Side-chain swaps in a minibinder against a TetR/AcrR family regulator

The target was a TetR/AcrR family transcriptional regulator from Mycolicibacterium.

Target sequence: DQTNPTLEPGGLKIGDSPAAFVRGLTEVLESTEQCWASKEPFLERLVQASLVGNDAARRSPTLRAFIEGDEAGHTYKAVEPPALWQETLIAALGQRLAEAAVAGEIRDDVPPATLARWIARVNFTLMTEPGNPEDGGDEGILRTFLVASLKPRGR

Starting binder sequence: MLSDALRFAYEFFEKNAERLFEYMLRRNGIGEEDREEAYAYYDDFLEEVYDFFRERARERARR

Predicted complex (target, then binder):
């Protein structure tokens, strides 16, 4: 039938089209590619990918609205399930974490999926509540707490 | 050629397209009573997203 437009009354609040969310997600993931491609240790790559990805997500109108909730003044955890965003990040990180654990670059006493959920939670919080400058900002928080939580344990 | 990021996004979309569409409906306040009408546009939604992936893949192949 008609090829244009896709969703009519009111349009999508997260962009000009139904594809805007997918586009925003793709752009965030792409923004981190150089970080993951670097020759740095895994935890350094993770910190850099987190910083770059969080910045890209904050600048994306569609993803920022999803992350920060509804502008109607309600906490819209029930209206916008963050699970899809987290599932995407968990899927993107799970294999990297498993490989890093095998390589001895991160702890191997916690399942990679659990580590992925932790990383996603920390980054989600920073996207909505940026690190206090007195704490070293986002990078300070990531290096002080996230990295420490992921470092290999003895034996 | 597809980057790791584009591949993840494509595969995630392939697996979750209906869930993503449902999420988009909820984000836009489209309630249960309007779901049938909204789903008349489901195929258009899919094609728009696939067009995006094709265009993005072409852009990356330029490198």
């Amino acid at each position: 039938d008609q090829t244009n437009p896709t969703l009519e009354p009111g349009g999508l609040k997260i962009g000009d089209s139904p594809a805007a969310f997918v586009r925003g997600l793709t752009e965030v993931l792409e923004s981190t590619e150089q970080c993951w491609a670097s020759k740095e240790p895994f935890l350094e790559r993770l910190v850099q990918a987190s910083l770059v990805g969080n910045d890209a997500a904050r600048r994306s109108p569609t993803l920022r609205a999803f992350i920060e909730g509804d502008e109607a003044g309600h906490t819209y955890k029930a209206v916008e399930p963050p699970a899809l965003w987290q599932e995407t990040l968990i899927a993107a990180l799970g294999q990297r974490l498993a490989e890093a654990a095998v390589a001895g670059e991160i702890r191997d006493d916690v399942p990679p999926a659990t580590l992925a959920r932790w990383i996603a939670r920390v980054n989600f919080t920073l996207m909505t509540e940026p690190g206090n400058p007195e704490d070293g900002g986002d990078e300070g928080i990531l290096r002080t707490f996230l990295v420490a939580s992921l470092k290999p344990r003895g034996r | 050629m597809l980057s790791d990021a584009l591949r993840f996004a494509y595969e995630f979309f392939e697996k979750n397209a209906e869930r993503l569409f449902e999420y988009m409906l909820r984000r836009n306040g489209i309630g249960e009573e309007d779901r049938e009408e909204a789903y008349a546009y489901y195929d258009d939604f899919l094609e728009e997203v696939y067009d995006f992936f094709r265009e993005r893949a072409r852009e990356r192949a330029r490198r």

All structures and binding outcomes described here were predicted by computation, and none was measured.

Design 1. F12K/R27A ranked far lower than the starting binder, which remained the incumbent. In the binder's first helix, F12 had rested against target L25, L84 and T88, while R27 had contacted target F66 and hydrogen-bonded to the backbone of target A65. The variant could not be placed reliably. A charge on a largely nonpolar patch and the removal of a hydrogen-bond donor were both plausible causes.

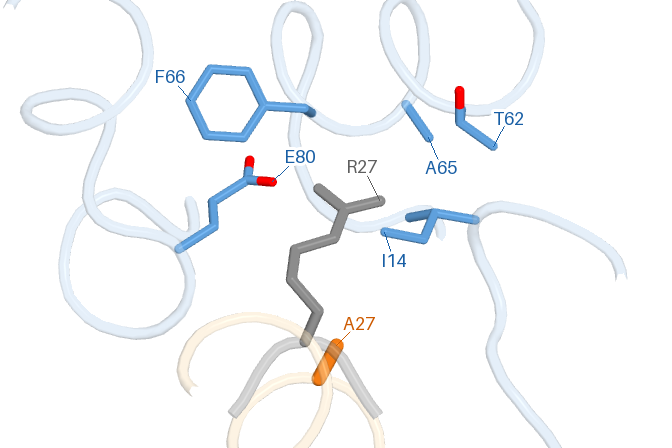
R27A, with the variant laid onto the earlier pose, showing the old side chain in gray, the new one in orange and target residues, including A65 and F66, in blue. The close-ups each come from a single predicted structure, whose polar contacts are dashed; only those that persist from model to model count as bonds in the text.

Design 2. M24F/Y41F made the modelled interaction much stronger, and both swaps were carried forward. In the first helix, M24 had touched target P18 and F21; phenylalanine kept these and also reached D16, S17 and F66. In the second helix, position 41 exchanged target T6 for L12. Binder L20 gained contact with target P18, and binder R56 a salt bridge to target E27. The ring at 24 probably filled its partly aromatic site better, although neither swap was tested alone.

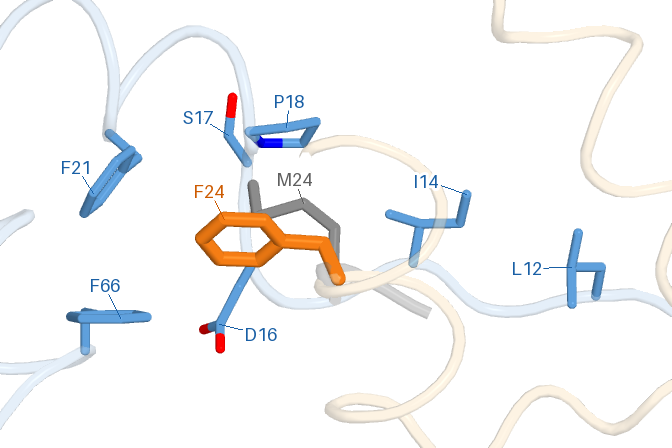
M24F among target residues including D16, S17, P18, F21 and F66.

Design 3. A38K/F52L was computed to be strongly unfavorable. In the second helix, A38 had grazed target L12, and lysine found no lasting partner. F52 had covered target R23 and T26, whereas leucine reached only R23. Binder R27 lost its hydrogen bond, and salt bridges from binder E48 to target R23 and binder R60 to target E30 disappeared. Reduced packing at 52 may have mattered, but the lysine could also have contributed.

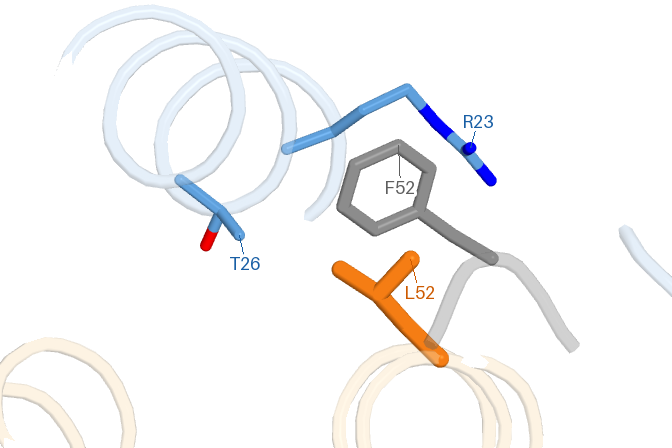
F52L beside target R23 and T26.

Design 4. With D4K/F12L, the modelled interaction became much weaker. Binder position 4 only brushed target E33 with either charge. Leucine at 12 retained target T88 but lost L25 and L84. Together with design 1, this suggested that the patch needed a large hydrophobic side chain, though both designs included a second swap.

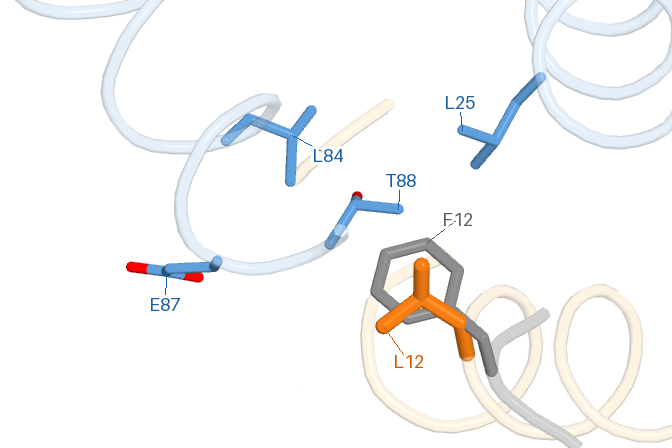
F12L with target L25, L84, E87 and T88.

Design 5. R26Y ranked about level with the incumbent and was not retained. This first-helix arginine had no persistent target contact, while tyrosine lay against target K77. Packing against a flexible lysine apparently offered little.

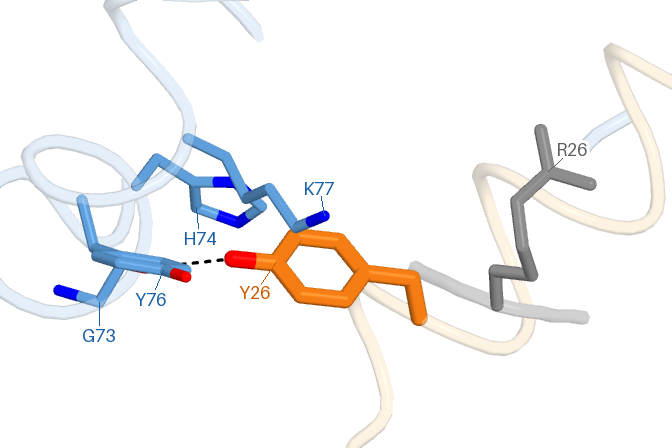
R26Y near target G73, H74, Y76 and K77.

Design 6. F24L/E48F ranked far lower. Binder F24 had contacted target D16, S17, P18, F21 and F66, and E48, in the second helix, had touched target A19 and paired with target R23. No dependable pose emerged for the variant. Loss of the ring at 24 or replacement of an acid by a bulky nonpolar group at 48 could have been responsible.

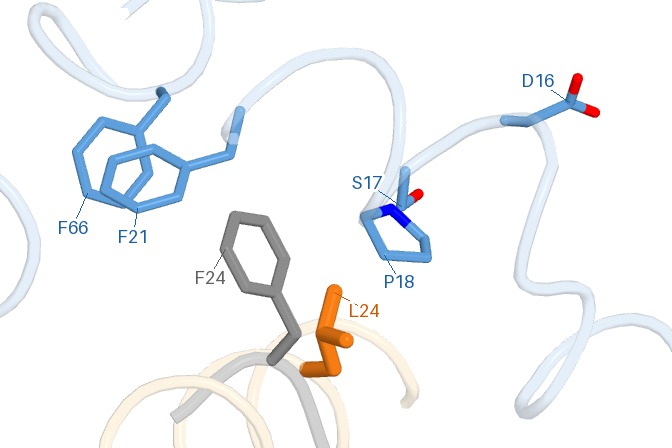
F24L with target D16, S17, P18, F21 and F66.

Design 7. A9S/F45N was computed to be roughly neutral, and the incumbent stood. Serine at 9 kept alanine's contact with target T26 and added a hydrogen bond to it. In the second helix, asparagine at 45 kept target P18 but lost A19. The binder shifted, bringing its N16 onto target L84 and its F21 and F41 onto target P18. Meanwhile, binder V49 left target V22, and binder R27 and E48 lost their hydrogen bond and salt bridge, respectively. Gains may have balanced losses, and neither of those polar links appeared indispensable.

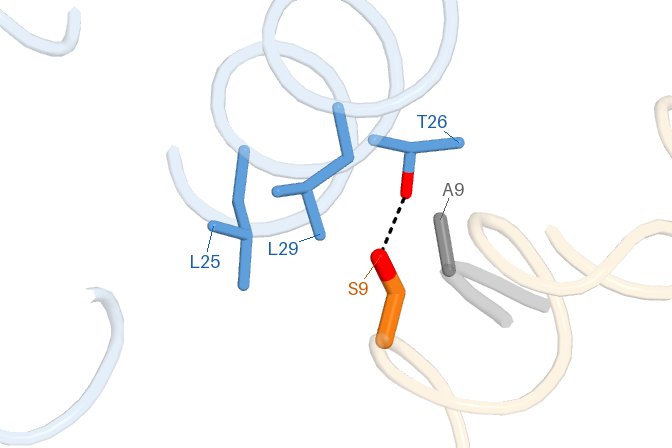
A9S beside target L25, T26 and L29.

Design 8. F53L weakened the modelled interaction. The second-helix phenylalanine had packed against target V22, whereas leucine only skimmed V22 and T26. Binder A9 also lost target T26, binder F45 lost target A19, and binder E48 lost its salt bridge. This single swap suggested that hydrophobicity was insufficient without the ring's reach.

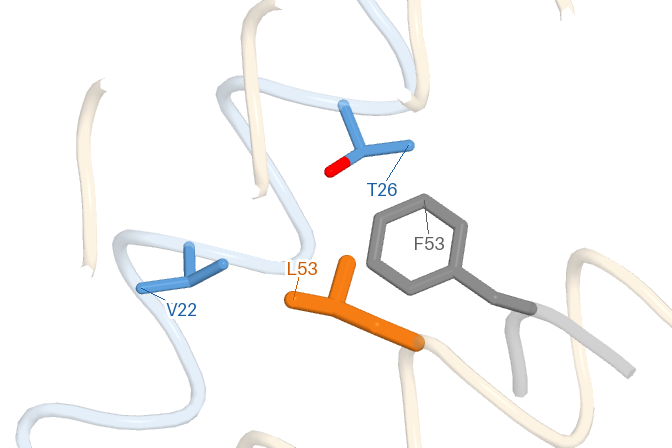
F53L next to target V22 and T26.

Design 9. E37H/R56H ranked far below the incumbent. In the second helix, E37 had made only glancing contact with target L7, G10 and L12, and histidine made no stable one. R56 had formed salt bridges with target E27 and E30; histidine packed against and hydrogen-bonded to E30 alone. A shorter, mostly uncharged side chain probably suited these acids less well, although its effect was not isolated.

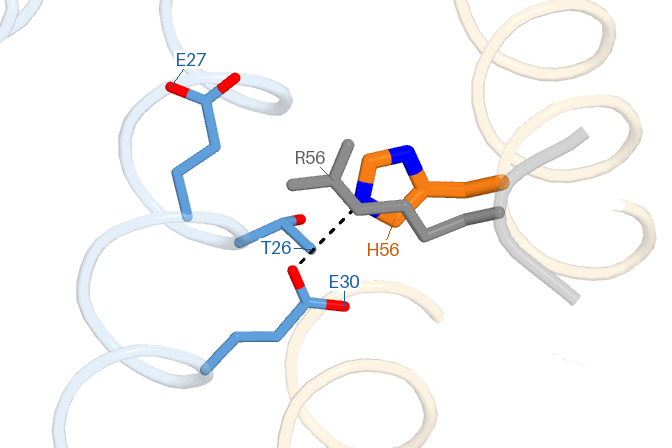
R56H facing target T26, E27 and E30.

Design 10. For F24L/E48G, the computed effect was strongly unfavorable. Leucine at 24 kept only a faint contact with target D16, and glycine at 48 scarcely reached target P18 and A19, with no salt bridge to R23. In a shifted pose, binder N16 and F52 gained target L84 and V22, respectively, while binder L20 and F45 lost target P18 and A19, and binder R27 lost its hydrogen bond. The swap shared with design 6 pointed to position 24, but glycine may also have destabilized the second helix.

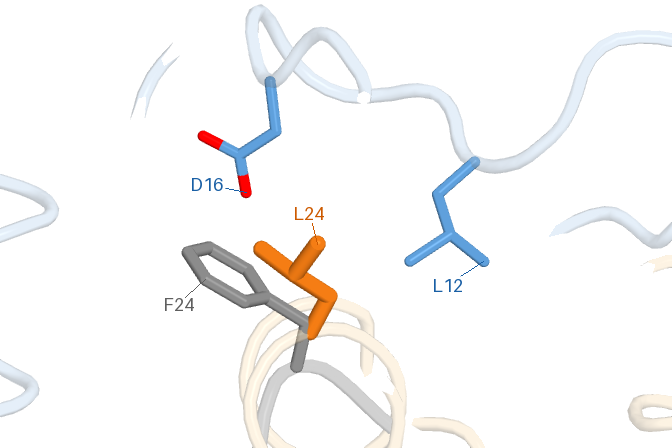
F24L near target L12 and D16, with the old binder laid onto the new pose.

Design 11. R56W alone made the modelled interaction much weaker. Tryptophan lay across target T26, E27 and E30 but could not replace arginine's salt bridges. Those from binder E48 to target R23 and binder R60 to target E33 were also lost. As in design 9, this acidic surface seemed to favor positive charge over aromatic packing.

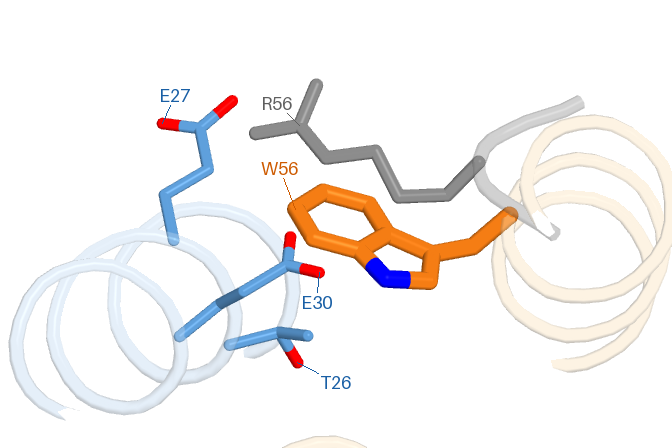
R56W with target T26, E27 and E30.

Design 12. A38I left the ranking essentially unchanged and was not kept. Alanine had been at the limit of contact with target L12, and isoleucine engaged nothing consistently. The position probably lay too far out for added hydrophobic bulk to matter.

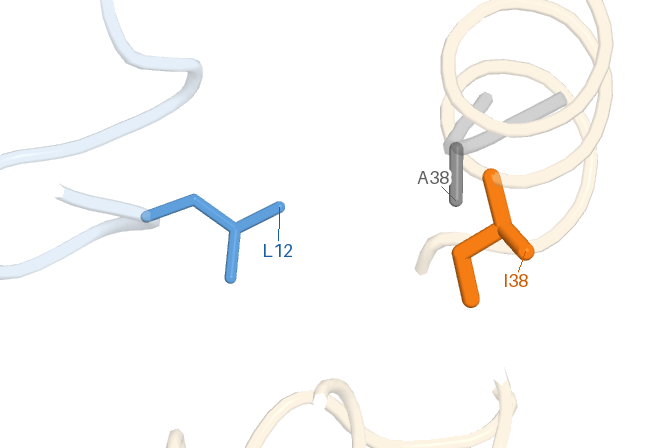
A38I near target L12.

Design 13. A5S/F24I was computed to be unfavorable. Early in the first helix, serine preserved alanine's packing against target L29, E30 and E33, and hydrogen-bonded to the L29 backbone as well as to E33. Isoleucine at 24 retained only target P18. Binder E48 and F52 gained target P18 and V22, respectively, but binder L20 and F45 lost target P18 and A19, and the E48 salt bridge opened. The extra hydrogen bond seemingly did not compensate for the missing ring.

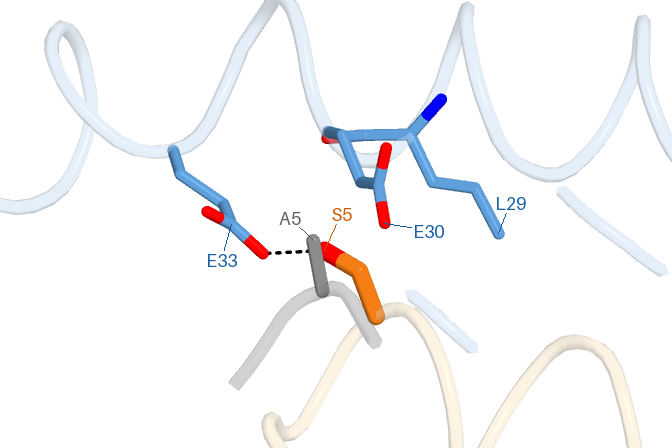
A5S beside target L29, E30 and E33.

Design 14. A9W ranked far lower. Alanine had sat directly against target T26, and the variant yielded no trustworthy pose. Since serine was tolerated in design 7, tryptophan was probably too large for the space between the binder and target helices.

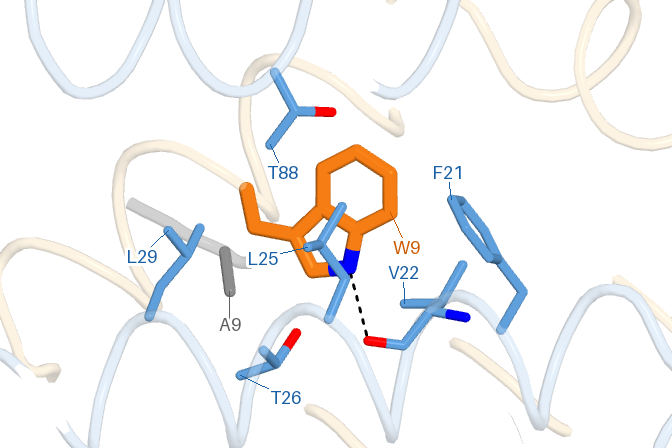
A9W among target F21, V22, L25, T26, L29 and T88.

Design 15. F8A was computed to be strongly favorable and gave the new incumbent. In the first helix, phenylalanine had contacted target L29, T88, A91 and A92, whereas alanine touched only A92. Binder L6 gained target E30, and binder F12 and N16 both gained target E87, although binder R56 lost its salt bridge to target E27. The contacts at position 8 did not themselves explain the gain; removing the ring may have let the helix settle better against the target.

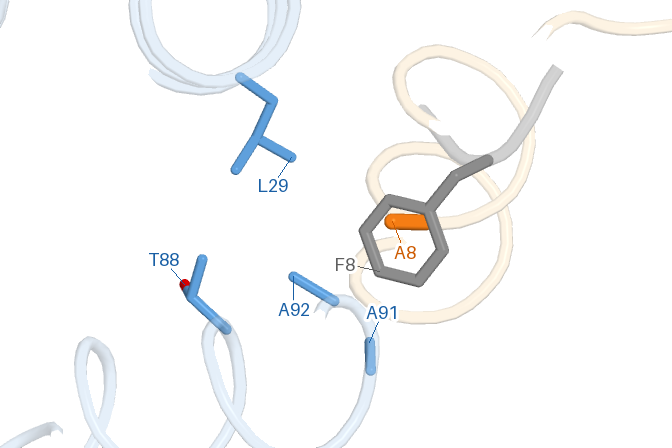
F8A with target L29, T88, A91 and A92.

Design 16. With F41K, the modelled interaction stayed about the same, and the incumbent was retained. F41, which by then lay against target L7 and P9, gave way to a lysine touching target G10, and binder I30 lost contact with target I14. This target loop apparently did not require an aromatic partner.

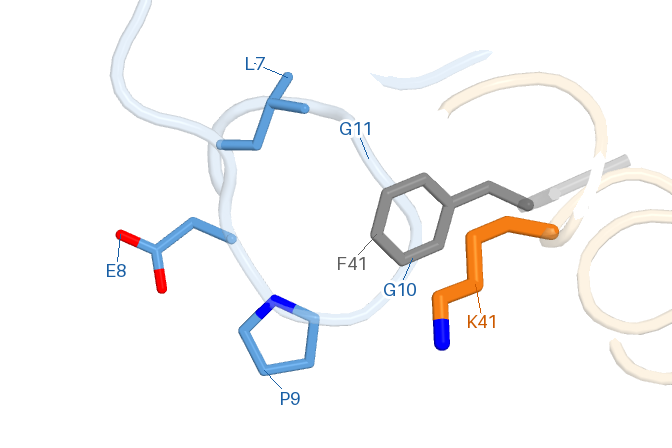
F41K alongside target L7, E8, P9, G10 and G11.

The best binder overall was design 15, carrying F8A/M24F/Y41F. It ranked far higher than the starting binder, and its interface was predicted with confidence.

Final binder sequence: MLSDALRAAYEFFEKNAERLFEYFLRRNGIGEEDREEAYAFYDDFLEEVYDFFRERARERARR

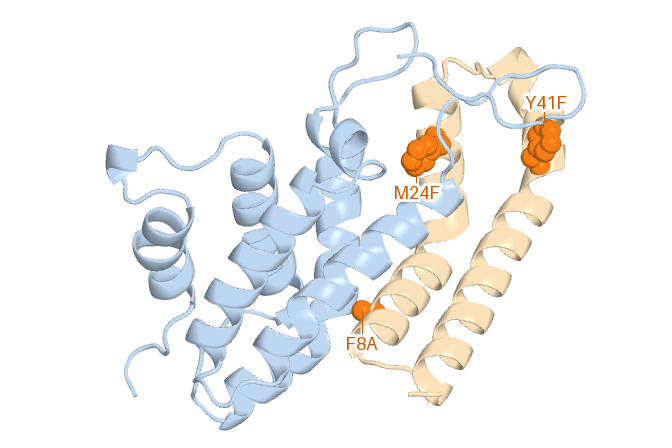
The whole final complex, with the target in pale blue, the binder in pale orange and side chains that differ from the start as orange spheres.

Against this target, the predictions favored aromatic side chains on the nonpolar patches: binder F12 against target L25, L84 and T88, binder F24 against target P18 and F21, and binder F53 against target V22, together with binder F52 across target R23 and T26. Designs with smaller aliphatic replacements ranked lower, although only position 53 was tested alone. The predictions also favored arginine at binder position 56, opposite target E30, and small residues where the first helix approached the target closely: alanine at 8, and alanine or possibly serine at 9. Binder positions 26, 38 and 41 each tolerated a single swap without gain. On this computed evidence, the changes to avoid were bulk at 8 or 9, loss of positive charge at 56, and removal of the rings at 12, 24, 52 or 53.